Side-chain replacements in a minibinder against a Flavobacterium DUF1801 protein

A loop tryptophan was the landmark of the binding site on the target, a DUF1801 domain-containing protein from Flavobacterium. The site also took in hydrophobic strand residues and several lysines and arginines. All structures and binding effects described here were predicted, and none was measured.

Target sequence: MDTETASFFEKLSHPLQAGILHLRDGIKNSFPSLRENIKWNAPNYQYKDIDFLTFNLAKPKEIRLVLHRGAKVKEALTDNLIDDQSGLLQWAAKDRAILTFSSMDEITAQEQNLKAIIQKWMDRL

Starting binder, 64 residues: SEELYDEVVDELKKSNSPEHLNVVQIFFGYKMLGDKEDLKEATEFVEKKGSKKLKKLYKKVISQ

Predicted structure:
Amino acid sequence: MDTETASFFEKLSHPLQAGILHLRDGIKNSFPSLRENIKWNAPNYQYKDIDFLTFNLAKPKEIRLVLHRGAKVKEALTDNLIDDQSGLLQWAAKDRAILTFSSMDEITAQEQNLKAIIQKWMDRL
Amino acid sequence: SEELYDEVVDELKKSNSPEHLNVVQIFFGYKMLGDKEDLKEATEFVEKKGSKKLKKLYKKVISQ
């Protein structure tokens, strides 16, 4: 863990910080091969050197997790990148989607679905 | 363009204040998700609190 990442979490002050830390721990435990850094002033995860999973913590009442393919991937897609049967993803583009959590209860209820979504996304990178 | 977006982000980071750093995340929400409320919030902040340079860069980004 680099110094910037350690500092970010040490200074974290958010109404849902317990949820943020729970999600972070779950991501790190389930996907230990991912690189974690701070990018766009938020926790960010890379697979195969591709930024693909980024926290957005700008709103105090929610935690947003943004799934994407980084800034430079421009390949056209005919369908959404993955098939998400859980319904958790809100799609902004075929390769950009968001999950939103507003409580620890929502996080724990959807934990296995989130893990499956992240794995499916990684398989398409 | 990606270069203009990066310039806005870099200019926000130079102030190194919690308020300016939070706008980096808001701007990411606009860029990646097309979130119109994020756009409104970032614009209001830049107009009220942004430096002359930030305002100039920001105007270029949102007009493309």
């Amino acid at each position: 863990m680099d110094t910037e990442t350690a500092s970010f979490f040490e200074k974290l002050s958010h109404p849902l910080q317990a949820g943020i830390l729970h999600l972070r721990d779950g991501i790190k435990n389930s996907f230990p091969s991912l690189r974690e850094n701070i990018k766009w002033n938020a926790p960010n995860y890379q697979y195969k050197d591709i930024d693909f999973l980024t926290f957005n913590l700008a709103k105090p009442k929610e935690i947003r997790l943004v799934l994407h393919r980084g800034a430079k991937v421009k390949e056209a897609l005919t369908d959404n990148l993955i098939d998400d049967q859980s319904g958790l993803l809100q799609w902004a583009a075929k390769d950009r989607a968001i999950l939103t959590f507003s409580s620890m209860d929502e996080i724990t209820a959807q934990e296995q679905n989130l893990k499956a979504i992240i794995q499916k996304w990684m398989d398409r990178l | 363009s990606e270069e203009l977006y990066d310039e806005v982000v870099d200019e926000l980071k130079k102030s190194n204040s919690p308020e300016h750093l939070n706008v980096v995340q808001i701007f990411f929400g606009y860029k990646m998700l097309g979130d119109k409320e994020d756009l409104k919030e970032a614009t209001e902040f830049v107009e009220k609190k942004g430096s002359k340079k930030l305002k100039k860069l920001y105007k270029k980004v949102i007009s493309q």

The binder made most of its contacts through helix 2, with Gln25 hydrogen bonding to target loops and Phe28 lying against the target's Trp40. Each design was made from the best one so far, the incumbent, and compared with it.

Predicted binding strength for the V24L design was lower than for the starting binder, which stayed the incumbent. In helix 2, valine and leucine both rested against target Trp40 and Asn41. The larger side chain found no new partner, and the contacts did not explain the loss.

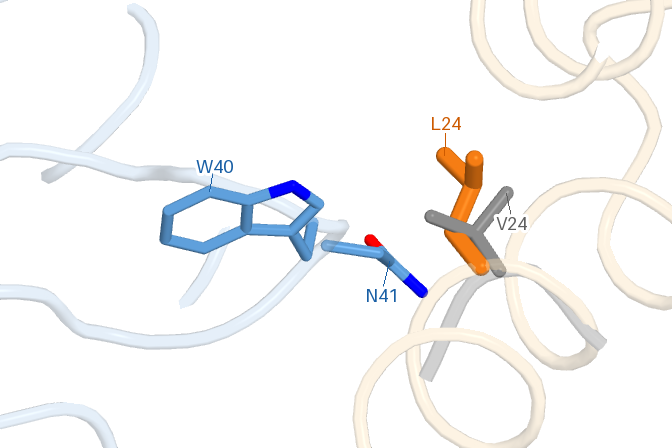
V24L beside target Trp40 and Asn41, with the old side chain gray, the new one orange and target residues blue. In every panel, a dashed line is a polar contact in that particular model; the text follows the consensus of the predictions, so the two can differ.

The next replacement was I26L, and relative to the incumbent, predicted affinity was raised. Ile26 in binder helix 2 had only grazed target Ala58, whereas leucine packed against it. The binder's Gln25 also shifted its packing from target Ala42 to Ala58. Leucine branches farther from the backbone than isoleucine, which may have suited the small alanine surface. I26L was carried forward.

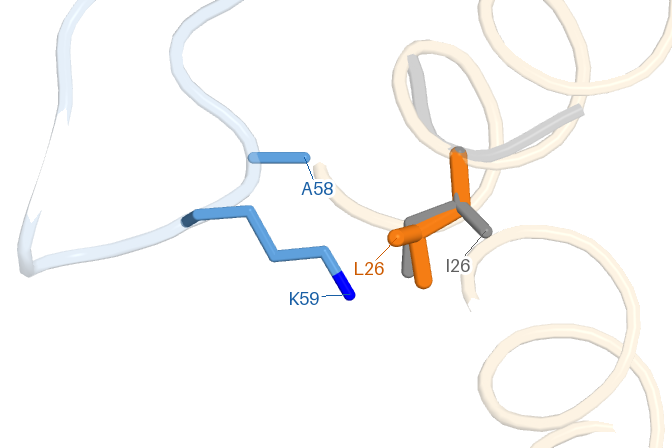
I26L with target Ala58 and Lys59.

The effect of N22F was to lower predicted affinity. Asn22 in binder helix 2 had both touched target Ala58 and hydrogen bonded to its backbone, and phenylalanine kept only the packing. Binder Glu41 lost its salt bridge to target Lys59, although binder Glu2 and Leu33 gained contacts with target Lys72 and Arg64, respectively. A large, wholly nonpolar ring may have been a poor match for the loop's polar backbone. The incumbent stood.

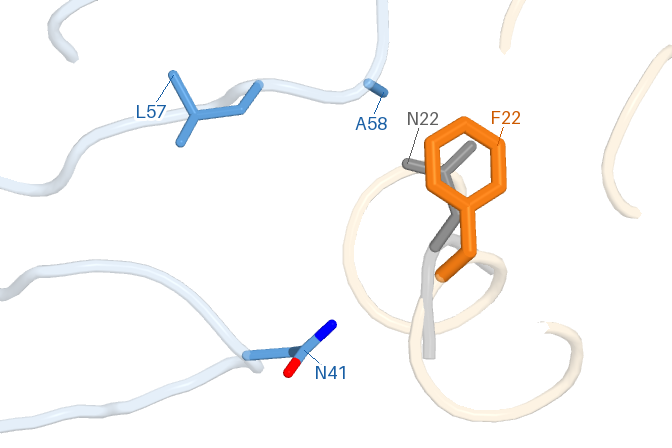
N22F with target Asn41, Leu57 and Ala58.

When D10E+V23A+M32I+K60E was introduced, the modelled complex was weaker, and the design was dropped. Of these positions, only 32 in helix 2 had steady target contact. Isoleucine kept methionine's packing and backbone hydrogen bond with target Arg96 but no longer reached target His68, and binder Gln25 lost its packing on target Ala58. The shorter, branched side chain was a plausible cause, though it was not tested alone.

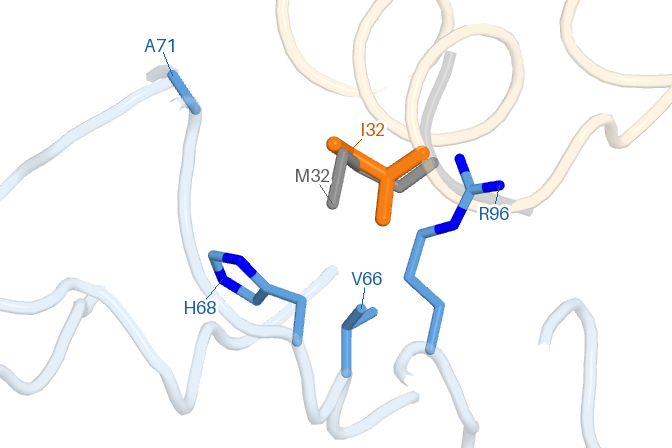
M32I with target Val66, His68, Ala71 and Arg96.

The Y5F+S15K+N22H design, modelled in complex with the target, was seemingly a stronger binder. In binder helix 1, Phe5 lay on target Trp40 as tyrosine had, and position 15 still made no steady contact. Binder His22 kept the packing on target Ala58 without the hydrogen bond, so that bond was evidently dispensable. Target Lys59 exchanged its salt bridge with binder Glu41 for bridges with Asp35 and Glu37, and binder Leu33 reached target Arg64. No single replacement could be credited, and all three were carried forward.

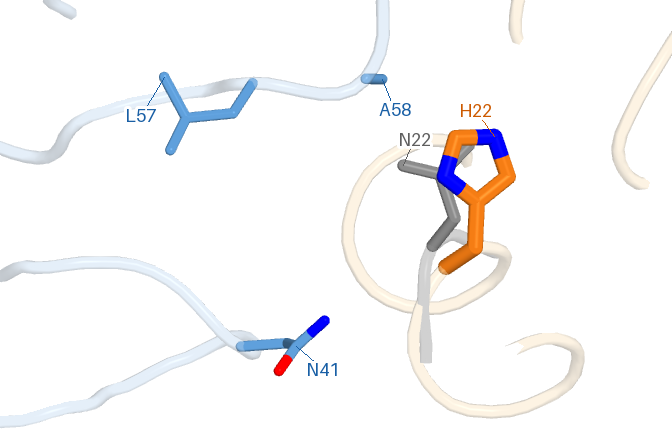
N22H with target Asn41, Leu57 and Ala58.

Design K60E was predicted to be affinity-preserving. Neither lysine nor glutamate at this helix 4 position had steady contact with the target, which probably explained why reversing the charge mattered so little. The incumbent kept Lys60.

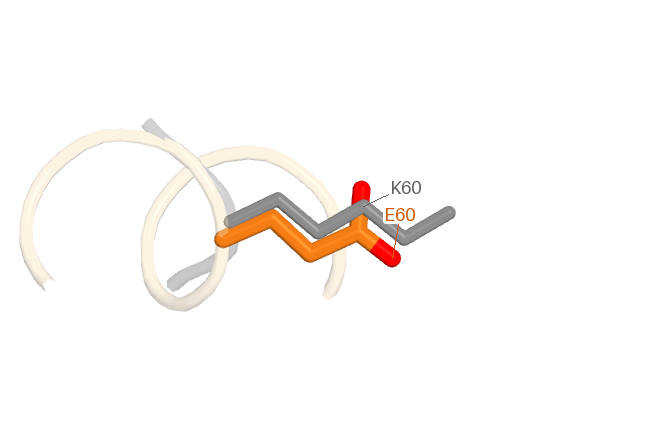
K60E, with no target residue close enough to be drawn.

Predicted binding strength for E2W+F28H+G29Q was far lower than for the incumbent. Binder Phe28 had spanned target Trp40, Thr54, Asn56 and Val66, while the smaller, more polar histidine reached only the first two. Next to it, Gln29 hydrogen bonded to target Asn56 where glycine had hardly made contact. In helix 1, binder Trp2 bonded to the backbone of target Ala71 but lost glutamate's contact with target Lys72. Among other shifts, binder Leu33 left target Val66. Poorer hydrophobic packing may have outweighed the new hydrogen bonds, and none of the replacements was kept.

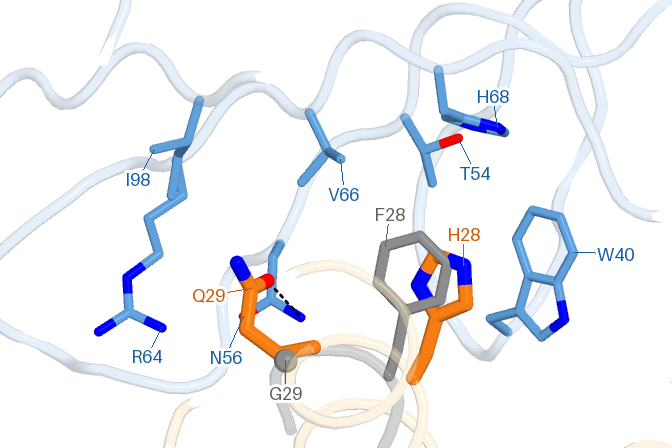
F28H+G29Q with target Trp40, Thr54, Asn56, Arg64 and Val66.

With E11L, computed affinity was neither clearly raised nor lowered. This helix 1 position had no lasting target contact in either form. Nearby, binder Val9 came against target Trp40 without evident benefit, and the incumbent stayed.

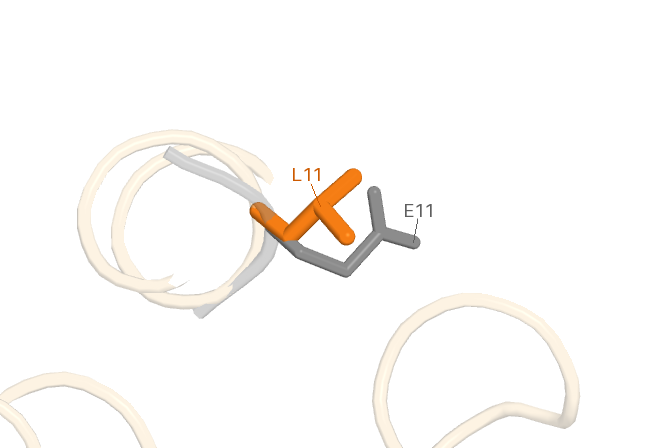
E11L, with no target residue near enough to be shown.

The E37D replacement left predicted affinity about unchanged. Glu37 in binder helix 3 had formed a salt bridge with target Lys59, which the shorter aspartate scarcely reached. Binder Asp35 and Asp38 also paired with that lysine, perhaps making this bridge redundant. Glu37 was retained.

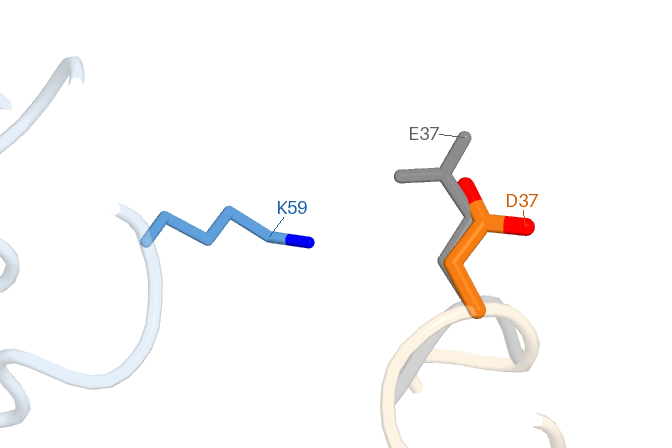
E37D with target Lys59.

When D38Q was introduced, the predicted complex was weaker. Asp38 in binder helix 3 had formed salt bridges with target Lys59 and Arg64. Neutral glutamine instead hydrogen bonded to target Asn56 and leaned on target Ala58. Binder Leu33 gained contact with target Asn56, but binder Val24 and Gln25 lost their packing on target Asn41, as did binder Leu26 on target Ala58. A negative charge appeared to suit this basic spot and may also have helped seat helix 2. Asp38 stayed.

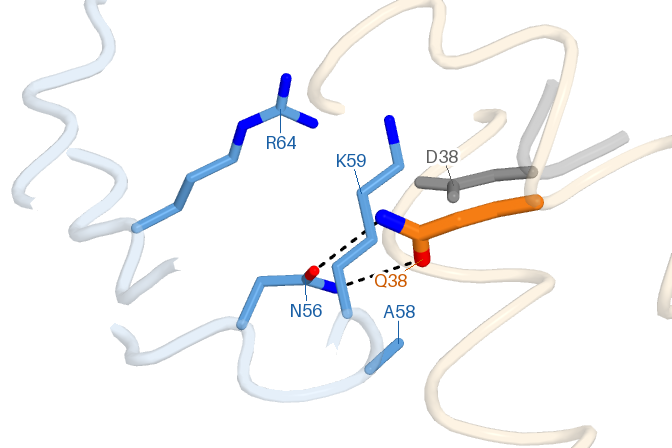
D38Q with target Asn56, Ala58, Lys59 and Arg64.

The Q25H+F28Y+E37S design, once modelled, seemed a far weaker binder and was discarded. It could not be placed reliably on the target, so only the old contacts offered clues. Binder Gln25 had hydrogen bonded to the backbone of target Asn41, Leu57 and Ala58, a pattern that a rigid histidine ring would probably struggle to copy. Tyrosine added a hydroxyl to the binder's well-packed Phe28, and serine removed a salt bridge to target Lys59. Their separate effects were unknown.

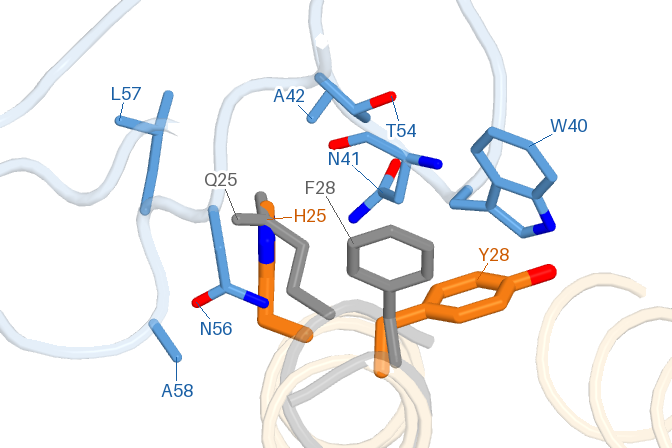
Q25H+F28Y with target Trp40, Asn41, Thr54, Asn56, Leu57 and Ala58.

Design E2F+F5M+H22E+D38P was predicted to be strongly affinity-lowering, and the incumbent stood. No dependable bound arrangement emerged. Binder Glu2, Phe5 and His22 had all packed against target loops, with Phe5 on the target's Trp40. Proline removed the charge by which binder Asp38 had held target Lys59 and Arg64, and may have disturbed helix 3, but the loss could not be assigned to one replacement.

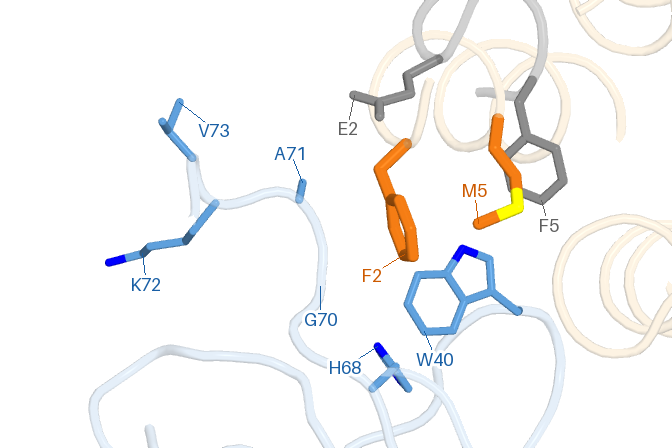
E2F+F5M with target Trp40, His68, Ala71 and Lys72.

Computed binding strength for E2M+L21P+F28L+G29P was far lower than for the incumbent, which was kept. The binder's position on the target was left uncertain. Proline lacks the backbone amide hydrogen used within a helix, and two now sat in helix 2, one replacing Leu21, whose backbone had bonded to target Asn41. Distortion of this helix and loss of the binder's Phe28 ring were both plausible causes.

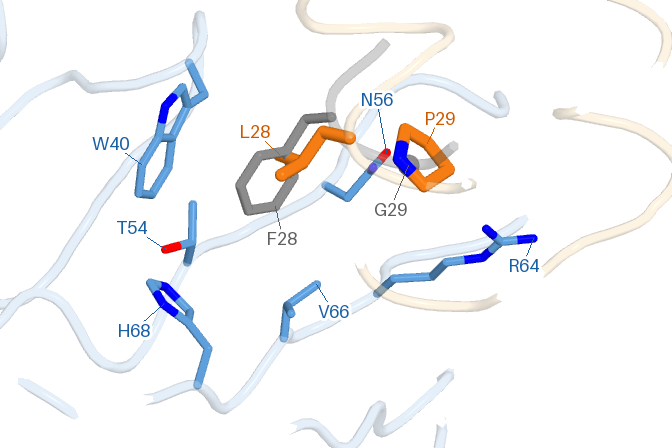
F28L+G29P with target Trp40, Thr54, Asn56, Arg64 and Val66.

For E2P, predicted affinity was about level with the incumbent's. Glu2, at the start of binder helix 1, had rested on target Ala71 and Lys72. Proline made no steady contact, while binder Val9 gained one with target Trp40. The contacts of position 2 therefore seemed to contribute little, and the replacement was not adopted.

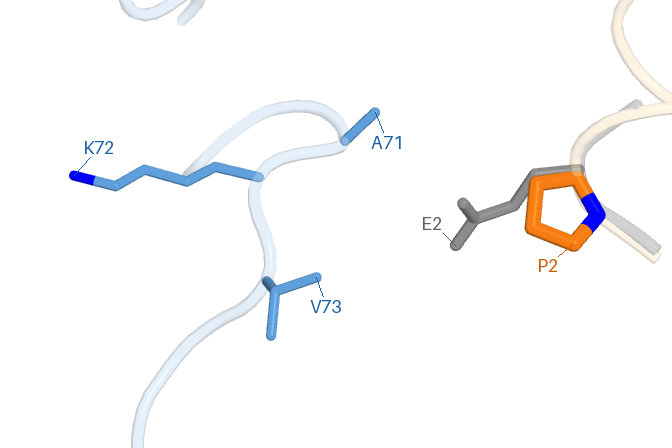
E2P with target Ala71, Lys72 and Val73.

The effect of S17T+V24L+K31Y+D35I was to raise predicted affinity, and all four were carried forward. Tyr31 in binder helix 2 made a backbone hydrogen bond to target Arg96, which lysine had only brushed. In the binder's loops, Thr17 had no steady target contact, and Ile35 gave up aspartate's salt bridges to target Lys59 and Arg64 for glancing contact with target Arg64 and Ile98. Binder Leu24 touched target Trp40 but no longer Asn41. Binder Val9 and Leu21 gained packing on target Trp40 and Asn41, respectively, and binder Leu33 traded target Arg64 for Ala92. V24L alone had been unfavorable in the starting binder, so either its companions outweighed it or its effect depended on the surrounding sequence.

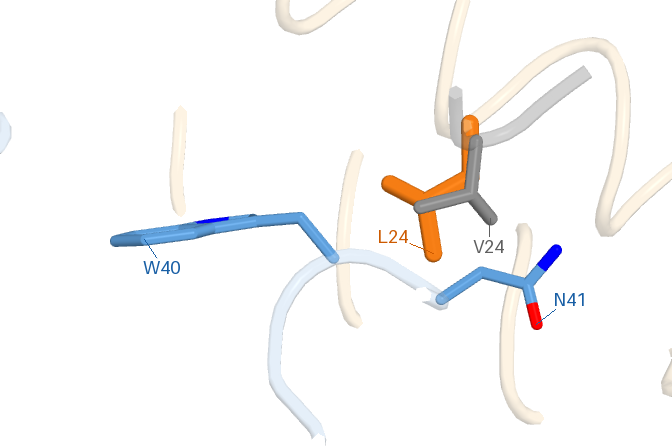
V24L with target Trp40 and Asn41.

When F5L+V9A+H22N+Q25F was introduced, the modelled complex was far weaker, and the design was set aside. Its new contacts could not be established. Binder Phe5 and Val9 had both lain on target Trp40, and both became smaller. Phenylalanine could not supply the side-chain hydrogen bonds from binder Gln25 to the backbone of target Leu57 and Ala58. These changes seemed likelier causes than the return of binder Asn22, which earlier incumbents had carried.

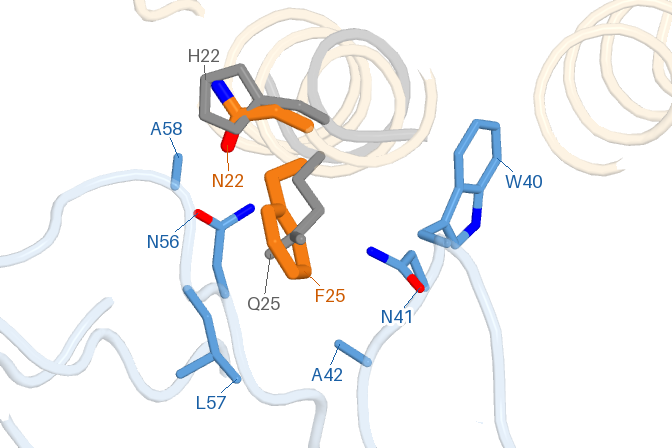
Q25F+H22N with target Trp40, Asn41, Asn56, Leu57 and Ala58.

The best design overall carried Y5F+S15K+S17T+N22H+V24L+I26L+K31Y+D35I. It was predicted to bind far better than the starting binder, with a confidently modelled interface.

Final sequence: SEELFDEVVDELKKKNTPEHLHVLQLFFGYYMLGIKEDLKEATEFVEKKGSKKLKKLYKKVISQ

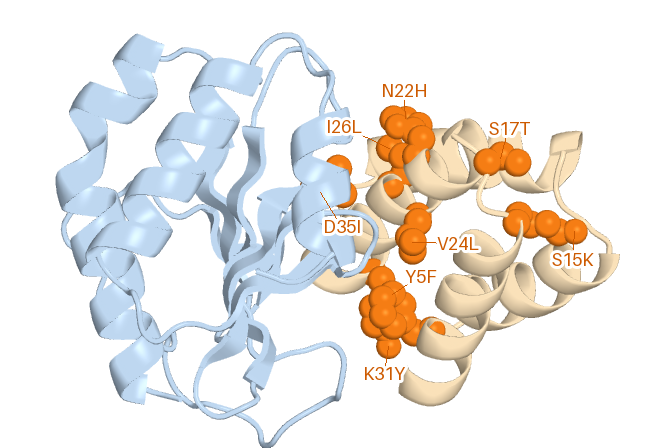
The final complex, with the target pale blue, the binder pale orange and side chains that differ from the start as orange spheres.

The predictions favored a binder that covered target Trp40 with hydrophobic side chains, here Phe5, Val9, Leu24 and Phe28. They favored glutamine at binder position 25 to hydrogen bond with the target's loop backbone, and leucine over isoleucine at 26 against target Ala58. Beside that alanine, binder position 22 accommodated histidine, whereas phenylalanine fared worse than asparagine. Binder Met32 reached target His68 and Arg96, and binder Leu33 covered target Val66, Ala92 and Ile98. An acid at binder position 38 was favored opposite target Lys59 and Arg64, while the salt bridges from 35 and 37 appeared dispensable, and positions 2, 11 and 60 tolerated change. Designs that replaced the binder's Gln25 or Phe28, or put proline into helix 2 or 3, were all predicted to bind far worse, making these the changes to avoid, although each was seen only alongside other replacements.